# An antibody against a Planctomycetota response regulatory domain

A tryptophan, with a tyrosine next to it on the same helix, is the landmark of this site on a response regulatory domain-containing protein from Planctomycetota. The binder is an antibody Fv. All structures and binding outcomes here come from computation rather than experiment.

Target: MSMKIMIVDPDWYFLSQARGILEDCGHQVAQQSDPAEAMERAAQWRPDVILANVELPEVSDGELLGQFAAIRPRPAILLVSALDRFDKAWHAWQRGGDEVLFKPILHPSELHVAIRVARENALCPEKRPAADRFPLAISA

Starting antibody: VH: EVQLLESGGGLVQPGGSLRLSCAASGFTFSKHIMTWVRQAPGKGLEWVSSIQPGSSKTYYADSVKGRFTISRDNSKNTLYLQMNSLRAEDTAVYYCAKEPGIIGGTYTDGLWGRGTLVTVSS VL: DIQMTQSPSSLSASVGDRVTITCRASQSISLQLNWYQQKPGKAPKLLIYAASNLQSGVPSRFSGSGSGTDFTLTISSLQPEDFATYYCQQYFEIPLTFGQGTKLEIK

Predicted starting complex, target first:
Amino acid sequence: MSMKIMIVDPDWYFLSQARGILEDCGHQVAQQSDPAEAMERAAQWRPDVILANVELPEVSDGELLGQFAAIRPRPAILLVSALDRFDKAWHAWQRGGDEVLFKPILHPSELHVAIRVARENALCPEKRPAADRFPLAISA
Amino acid sequence: EVQLLESGGGLVQPGGSLRLSCAASGFTFSKHIMTWVRQAPGKGLEWVSSIQPGSSKTYYADSVKGRFTISRDNSKNTLYLQMNSLRAEDTAVYYCAKEPGIIGGTYTDGLWGRGTLVTVSS
Amino acid sequence: DIQMTQSPSSLSASVGDRVTITCRASQSISLQLNWYQQKPGKAPKLLIYAASNLQSGVPSRFSGSGSGTDFTLTISSLQPEDFATYYCQQYFEIPLTFGQGTKLEIK
């Protein structure tokens, strides 16, 4: 099933890799490196899924996540984080998002599974995982 | 077998132009990030330009912006670098590179071509 | 821009030695670091992708480790064919940048 997927991440390599994986399955991909324009574009294009980089201040403080969640129909929100940024991923997770994907992607199934889980969680928000998803960030 | 073969290098005067080509085979060219890297004689490696798969989004080093244009023809499996307003400091071996990547559930290794020499001299 | 600093700039070693080359980034690049080997007159060859993942056909004596800013390439038992120049390269952000190289010579 073809989906519209918007990626809000300035990471040139992740954008290139994710686009290749998703377009290979027939999905439509829009890249938006600038979070200042991301909400307007999302409201117009109405993606099924939004990937949002947690290192962006607008994502980590939850402002943009709240705006995305207000779009109708509601997109699934997949948080994207570098592996050594557990603190920023945890901070953003406390403020929203439907699933977390950690970079780098070493197998395409990681991205496809994360999107599927994010879509399921967006339908059932009471299932959001607790702090045990981020044990290293909490115990540090 | 995955192969990259650069061509189009040569001797050119300052201010001149050259177009480099990189013929690709053995992988799904349109799905991969392609990159140009150069190496001046006796010097290290310098990134020049990259192009995304399937989108024509391009990236340039500041030293070449406005003078060089990366492009690809996915129907011919060929990467290009148009170099205009050439300067002596552009003298280098130019390498075509396929970035490592994941296509259709399969990871493929990165690979570099053998390079083509560009000499900019009066 | 992210500067990549390799250490040492050159190294002399004997066949059979354990060799360690380090690469330091001026800011965190997570795991987005490649290692290359270049022999004289030849193109660079990618050895390691994403800090620690060996490319196909690369001997298991090569290994990579590290994350964030500090990365290490290790050759556990040096072979004659390993004498070359080694480069690290970050691909976290544009412009992509390489270390200045480490020349590994026979003692």

Numbering runs sequentially along each chain, without an antibody scheme. Antibody residues are marked heavy-chain or light-chain, and all others are the target's. Each variant is compared with the parent sequence, the best design so far.

## Around Trp12 and Tyr13

What does light-chain Y91I/L96Y do?

Prediction: Binding is greatly reduced. In the parent's CDR-L3, light-chain Tyr91 packs against Tyr13 and makes a backbone hydrogen bond to Trp12, which light-chain Leu96 also touches. The variant cannot be placed reliably, and neither change can be singled out.

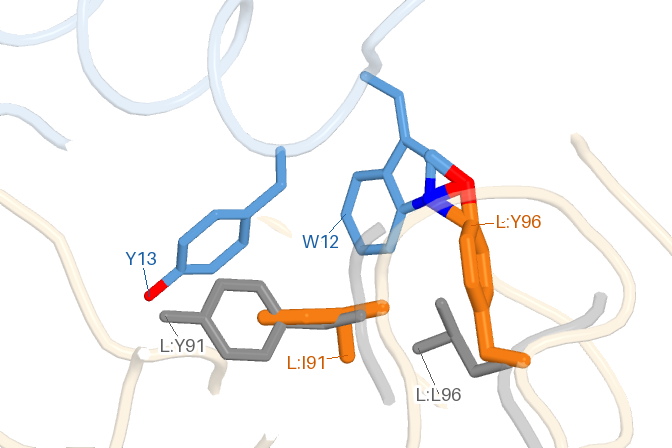
Light-chain Y91I/L96Y near Trp12 and Tyr13, with old side chains gray, new ones orange and target residues blue. Throughout, dashed lines are the polar contacts of just the one model drawn; the text goes by what most predictions agree on, which may be fewer bonds.

How does heavy-chain I33V with light-chain L31A fare?

Prediction: It ranks far lower. Heavy-chain Ile33 in CDR-H1 lies against Trp12, Tyr13 and Ser16, while light-chain Leu31 in CDR-L1 meets Leu83 and Pro104. Shortening both probably sacrifices hydrophobic contact, though no dependable pose emerges.

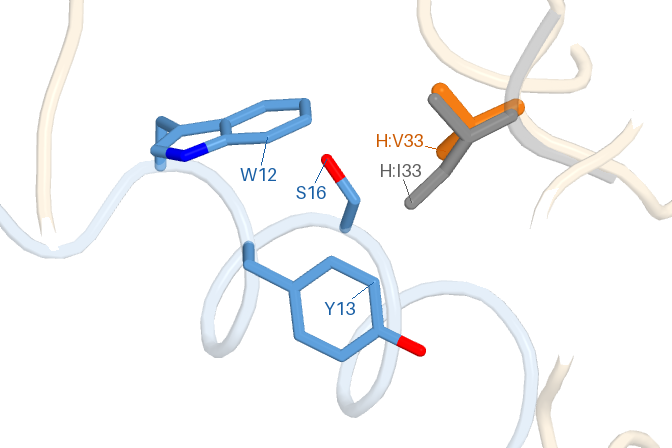
Heavy-chain I33V, overlaid on the parent's pose, with Trp12, Tyr13 and Ser16.

What about heavy-chain K31I/Y59F?

Prediction: The variant ranks worse, with an uncertain pose. Isoleucine cannot make the salt bridge from heavy-chain Lys31 to Asp24, a plausible cost. Heavy-chain Tyr59, which rests on Trp12 from CDR-H2, also loses its hydroxyl.

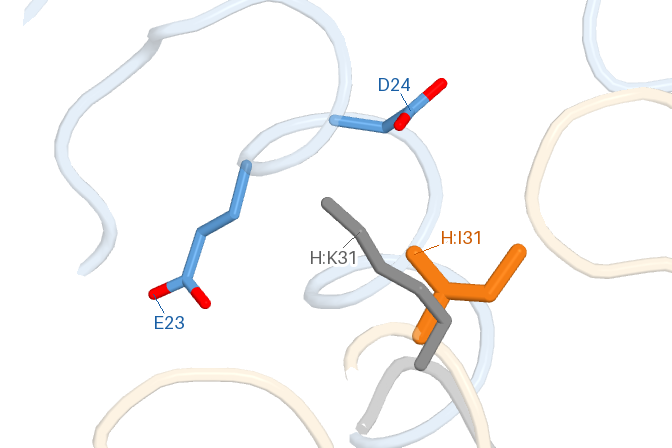
Heavy-chain K31I near Glu23 and Asp24.

What follows from heavy-chain I33G with light-chain Y91R?

Prediction: The pair is predicted to impair binding severely. Glycine removes a side chain that covers Trp12, Tyr13 and Ser16, and arginine brings charge to a position that packs on Tyr13. Either could disturb this aromatic patch, but the model settles on no clear arrangement.

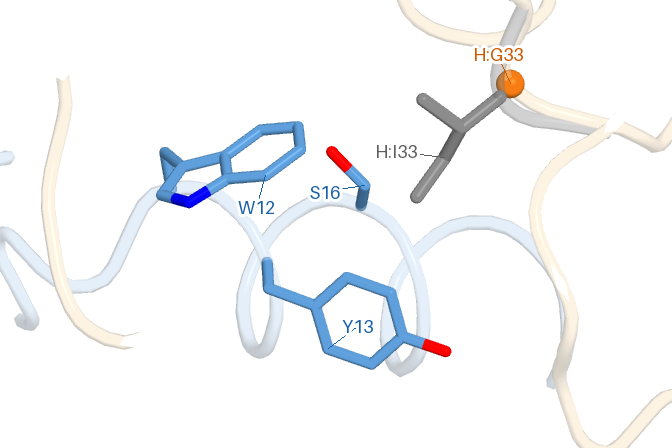
Heavy-chain I33G, overlaid on the parent's pose, with Trp12, Tyr13 and Ser16.

And light-chain Y91L alone?

Prediction: Binding is greatly improved, and this becomes the parent sequence. Leucine still packs on Tyr13, and its backbone now hydrogen-bonds to that residue's backbone instead of to Trp12.

The pose shifts, perhaps because the smaller side chain lets the antibody settle differently. In CDR-H3, heavy-chain Ile102 gains a backbone hydrogen bond to Gln17, and heavy-chain Ile103 reaches Gln17 and Gly20. Heavy-chain Ile33 leaves Tyr13, and hydrogen bonds from heavy-chain Gln52 to Gln31 and heavy-chain Gly104 to Asp24 disappear.

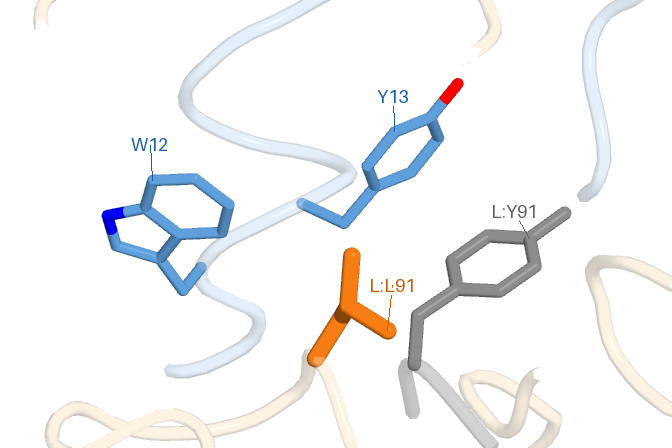
Light-chain Y91L beside Trp12 and Tyr13.

## The charged edges

How does heavy-chain S55D with light-chain Q32E compare?

Prediction: Binding is essentially unchanged, so the parent stays. Heavy-chain Ser55 in CDR-H2 hydrogen-bonds to Arg19, whereas aspartate finds no lasting partner. Light-chain Glu32 keeps glutamine's packing on Asp11 and Tyr13 but replaces its hydrogen bond to Asp11 with a like-charge encounter. New packing of heavy-chain Ile33 on Tyr13 and heavy-chain Ile103 on Asp24 may compensate.

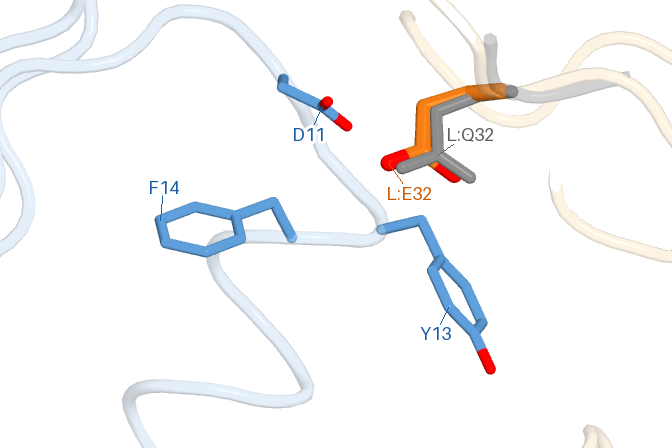
Light-chain Q32E with Asp11, Tyr13 and Phe14.

What happens with heavy-chain G54R/S55L?

Prediction: It ranks much lower. Heavy-chain Gly54 only grazes Glu23, while arginine forms a salt bridge with Asp24. However, leucine gives up the hydrogen bond to Arg19, heavy-chain Ile102 loses Gln17 and Ile21, and heavy-chain Ile103 loses Gln17. These losses seem to outweigh the new charge pair.

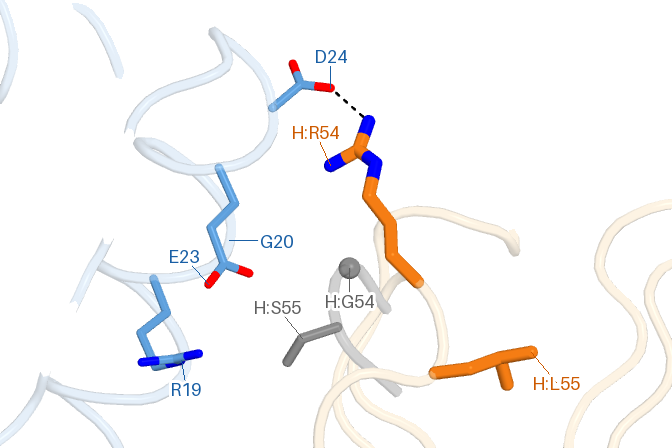
Heavy-chain G54R/S55L with Arg19, Gly20, Glu23 and Asp24.

What is the effect of heavy-chain K57R with light-chain N53R?

Prediction: The pair is predicted to improve binding, and both changes are kept. Heavy-chain Lys57 hardly reaches Gln31, but arginine forms a salt bridge with Glu23 and lies against Arg19 despite their like charge. In CDR-L2, light-chain Asn53 merely brushes Pro104, whereas arginine packs on Leu106. Greater reach may help at either position.

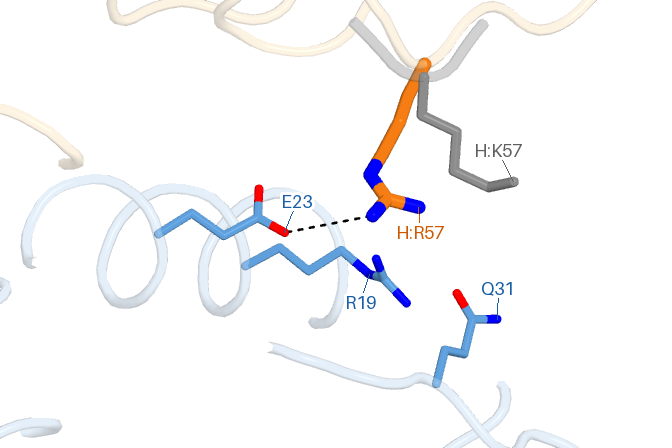
Heavy-chain K57R with Arg19, Glu23 and Gln31.

Where does heavy-chain K31R/G105L rank?

Prediction: Lower than the parent. Arginine preserves the salt bridge to Asp24, but leucine loses the backbone hydrogen bond from heavy-chain Gly105 to His107. Heavy-chain Ile102 gains Pro108 while losing Gln17 and Ile21, and heavy-chain Ile103 leaves Gly20. Replacing a flexible glycine may reshape CDR-H3, though that change is not tested alone.

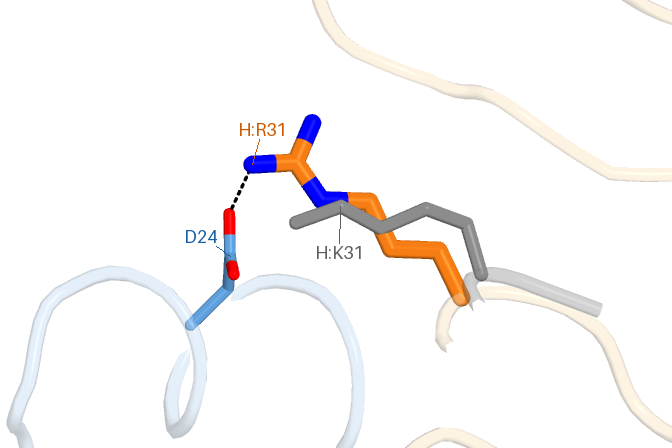
Heavy-chain K31R facing Asp24.

## The hydrophobic patches

What comes of heavy-chain S50F with light-chain A50V?

Prediction: Binding is sharply reduced. Heavy-chain Ser50 sits against Trp12, and light-chain Ala50 against Pro104. Larger side chains may crowd these contacts, although no trustworthy pose is available to show it.

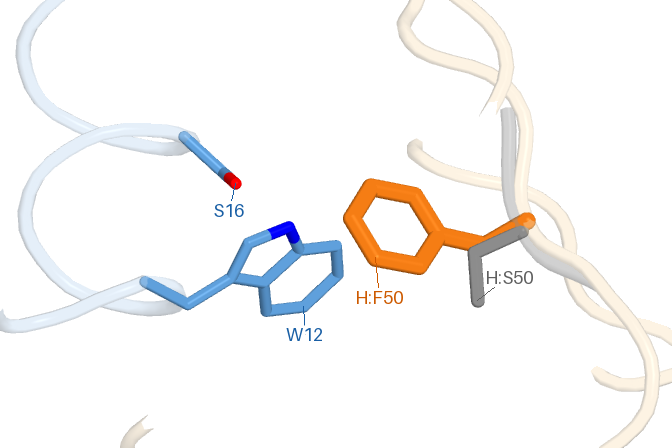
Heavy-chain S50F, overlaid on the parent's pose, with Trp12 and Ser16.

How about heavy-chain I33L with light-chain L96S?

Prediction: This variant ranks far worse, and its placement is unresolved. Both original residues pack on Trp12. Leucine moves the branch point of one, while serine strips hydrophobic surface from the other, so either may loosen the fit around the ring.

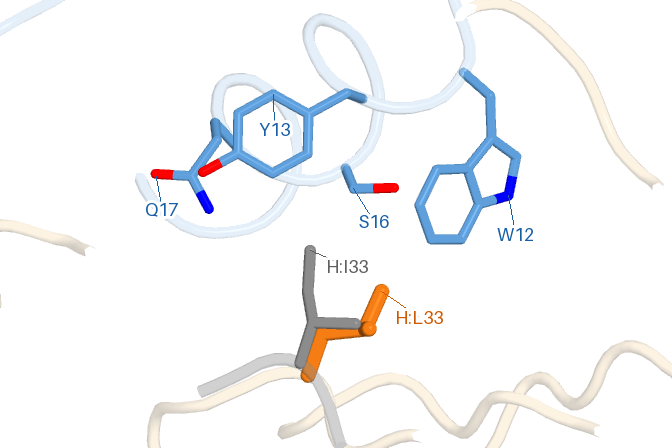
Heavy-chain I33L, overlaid on the parent's pose, with Trp12, Tyr13, Ser16 and Gln17.

What does heavy-chain I102Q with light-chain I94V bring?

Prediction: Binding is strongly reduced, with no convincing pose. Heavy-chain Ile102 packs against Ile21, Ile105, Leu106 and His107, a largely nonpolar patch that probably suits glutamine poorly. Valine also shortens light-chain Ile94, which touches Trp12, so the cause remains open.

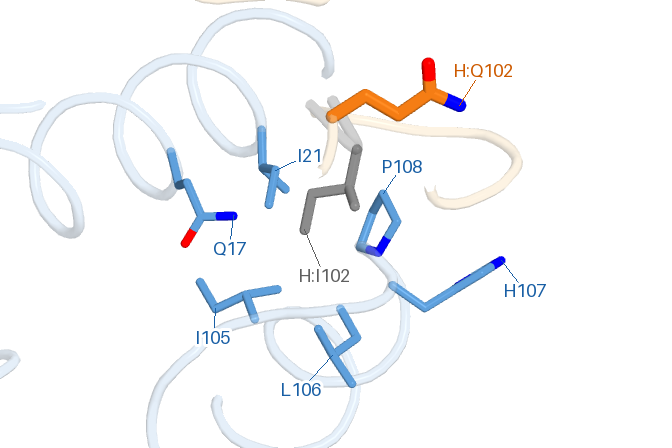
Heavy-chain I102Q with Gln17, Ile21, Ile105, Leu106, His107 and Pro108.

## The stretch from Pro10 to Tyr13

What does light-chain Q32F do by itself?

Prediction: It ranks far lower and cannot be positioned with confidence. Light-chain Gln32 hydrogen-bonds to Asp11 and packs on Asp11 and Tyr13. A bulky nonpolar ring probably fits badly beside the carboxylate.

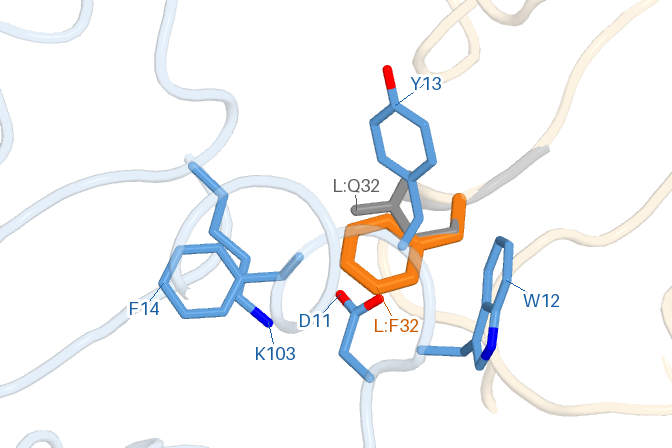
Light-chain Q32F, overlaid on the parent's pose, with Asp11, Trp12, Tyr13, Phe14 and Lys103.

And light-chain E93L?

Prediction: This change is predicted to impair binding heavily. Light-chain Glu93 in CDR-L3 has only a glancing contact with Trp12, and the variant yields no reliable pose. The contacts do not explain so large a drop.

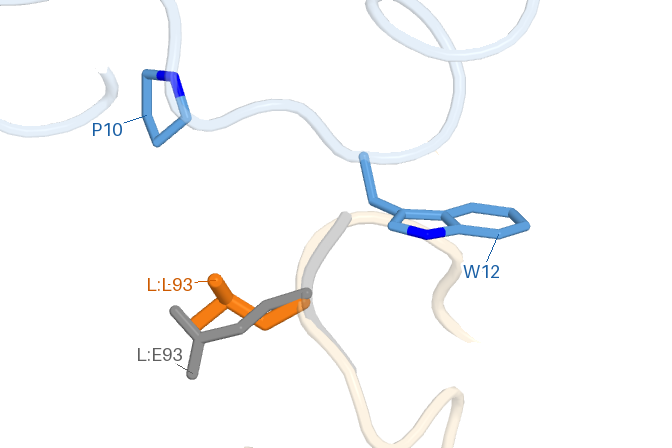
Light-chain E93L, overlaid on the parent's pose, with Pro10 and Trp12.

How does heavy-chain Y59N with light-chain E93R perform?

Prediction: It ranks higher, and both changes enter the parent sequence. Heavy-chain Asn59 hydrogen-bonds to Trp12, where tyrosine packed against it. Light-chain Arg93 only skims Pro10 and Trp12, and heavy-chain Gly105 loses its bond to His107. The new hydrogen bond may help, as may removing negative charge near Asp11, but the effects cannot be separated.

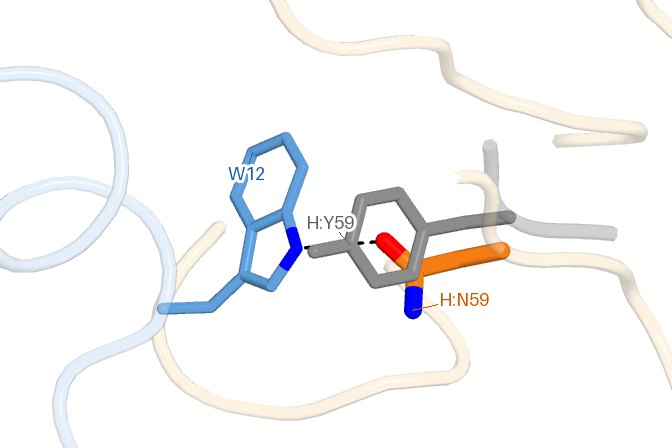
Heavy-chain Y59N beside Trp12.

What happens with light-chain Q32L?

Prediction: The variant ranks much worse, with no settled pose. Leucine, like phenylalanine, lacks the amide that bonds to Asp11. Glutamate also loses that bond yet is tolerated in a paired change, so polarity and shape may matter more than the bond itself.

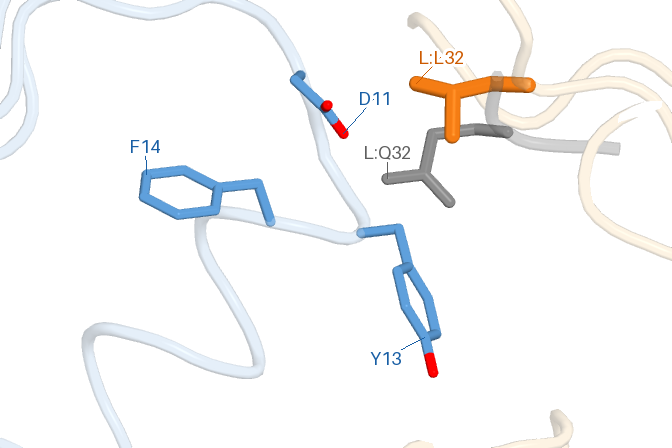
Light-chain Q32L with Asp11, Tyr13 and Phe14.

## What this target wants

The best design carries heavy-chain K57R/Y59N and light-chain N53R/Y91L/E93R. It ranks far above the start, and its interface is confidently modelled.

Final antibody: VH: EVQLLESGGGLVQPGGSLRLSCAASGFTFSKHIMTWVRQAPGKGLEWVSSIQPGSSRTNYADSVKGRFTISRDNSKNTLYLQMNSLRAEDTAVYYCAKEPGIIGGTYTDGLWGRGTLVTVSS VL: DIQMTQSPSSLSASVGDRVTITCRASQSISLQLNWYQQKPGKAPKLLIYAASRLQSGVPSRFSGSGSGTDFTLTISSLQPEDFATYYCQQLFRIPLTFGQGTKLEIK

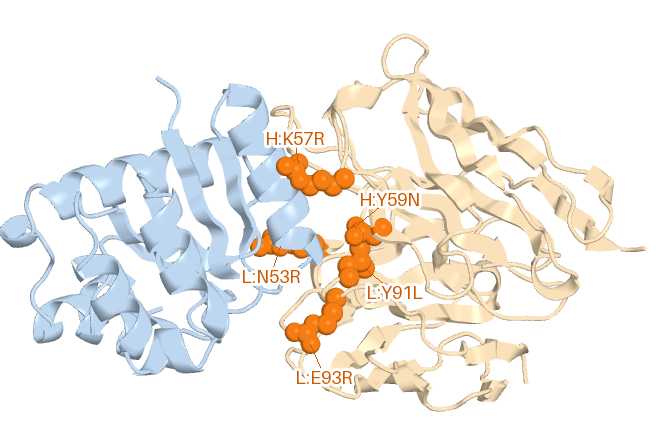
The final complex, with the target pale blue, the antibody pale orange and side chains that differ from the start as orange spheres.

The predictions favor close packing around Trp12 and Tyr13, from heavy-chain Ile33 and light-chain Leu91, Ile94 and Leu96. Leucine at light-chain 91 is the only gain traced to a single change. Heavy-chain Ser50 offers Trp12 a small neighbour, and heavy-chain Asn59 a hydrogen bond. Hydrophobic heavy-chain Ile102 and Ile103 extend the interface from Gln17 and Ile21 to the stretch between Ile105 and Pro108.

At the edges, the favored design sets positive heavy-chain Lys31 and Arg57 against Asp24 and Glu23, long light-chain Arg53 against Leu106, and polar light-chain Gln32 against Asp11.

The predictions argue most directly against phenylalanine or leucine at light-chain 32 and leucine at light-chain 93. Paired changes also suggest avoiding reshaping heavy-chain Ile33, enlarging position 50 of either chain, or adding bulk that pulls CDR-H3 away from Gln17 and Ile21.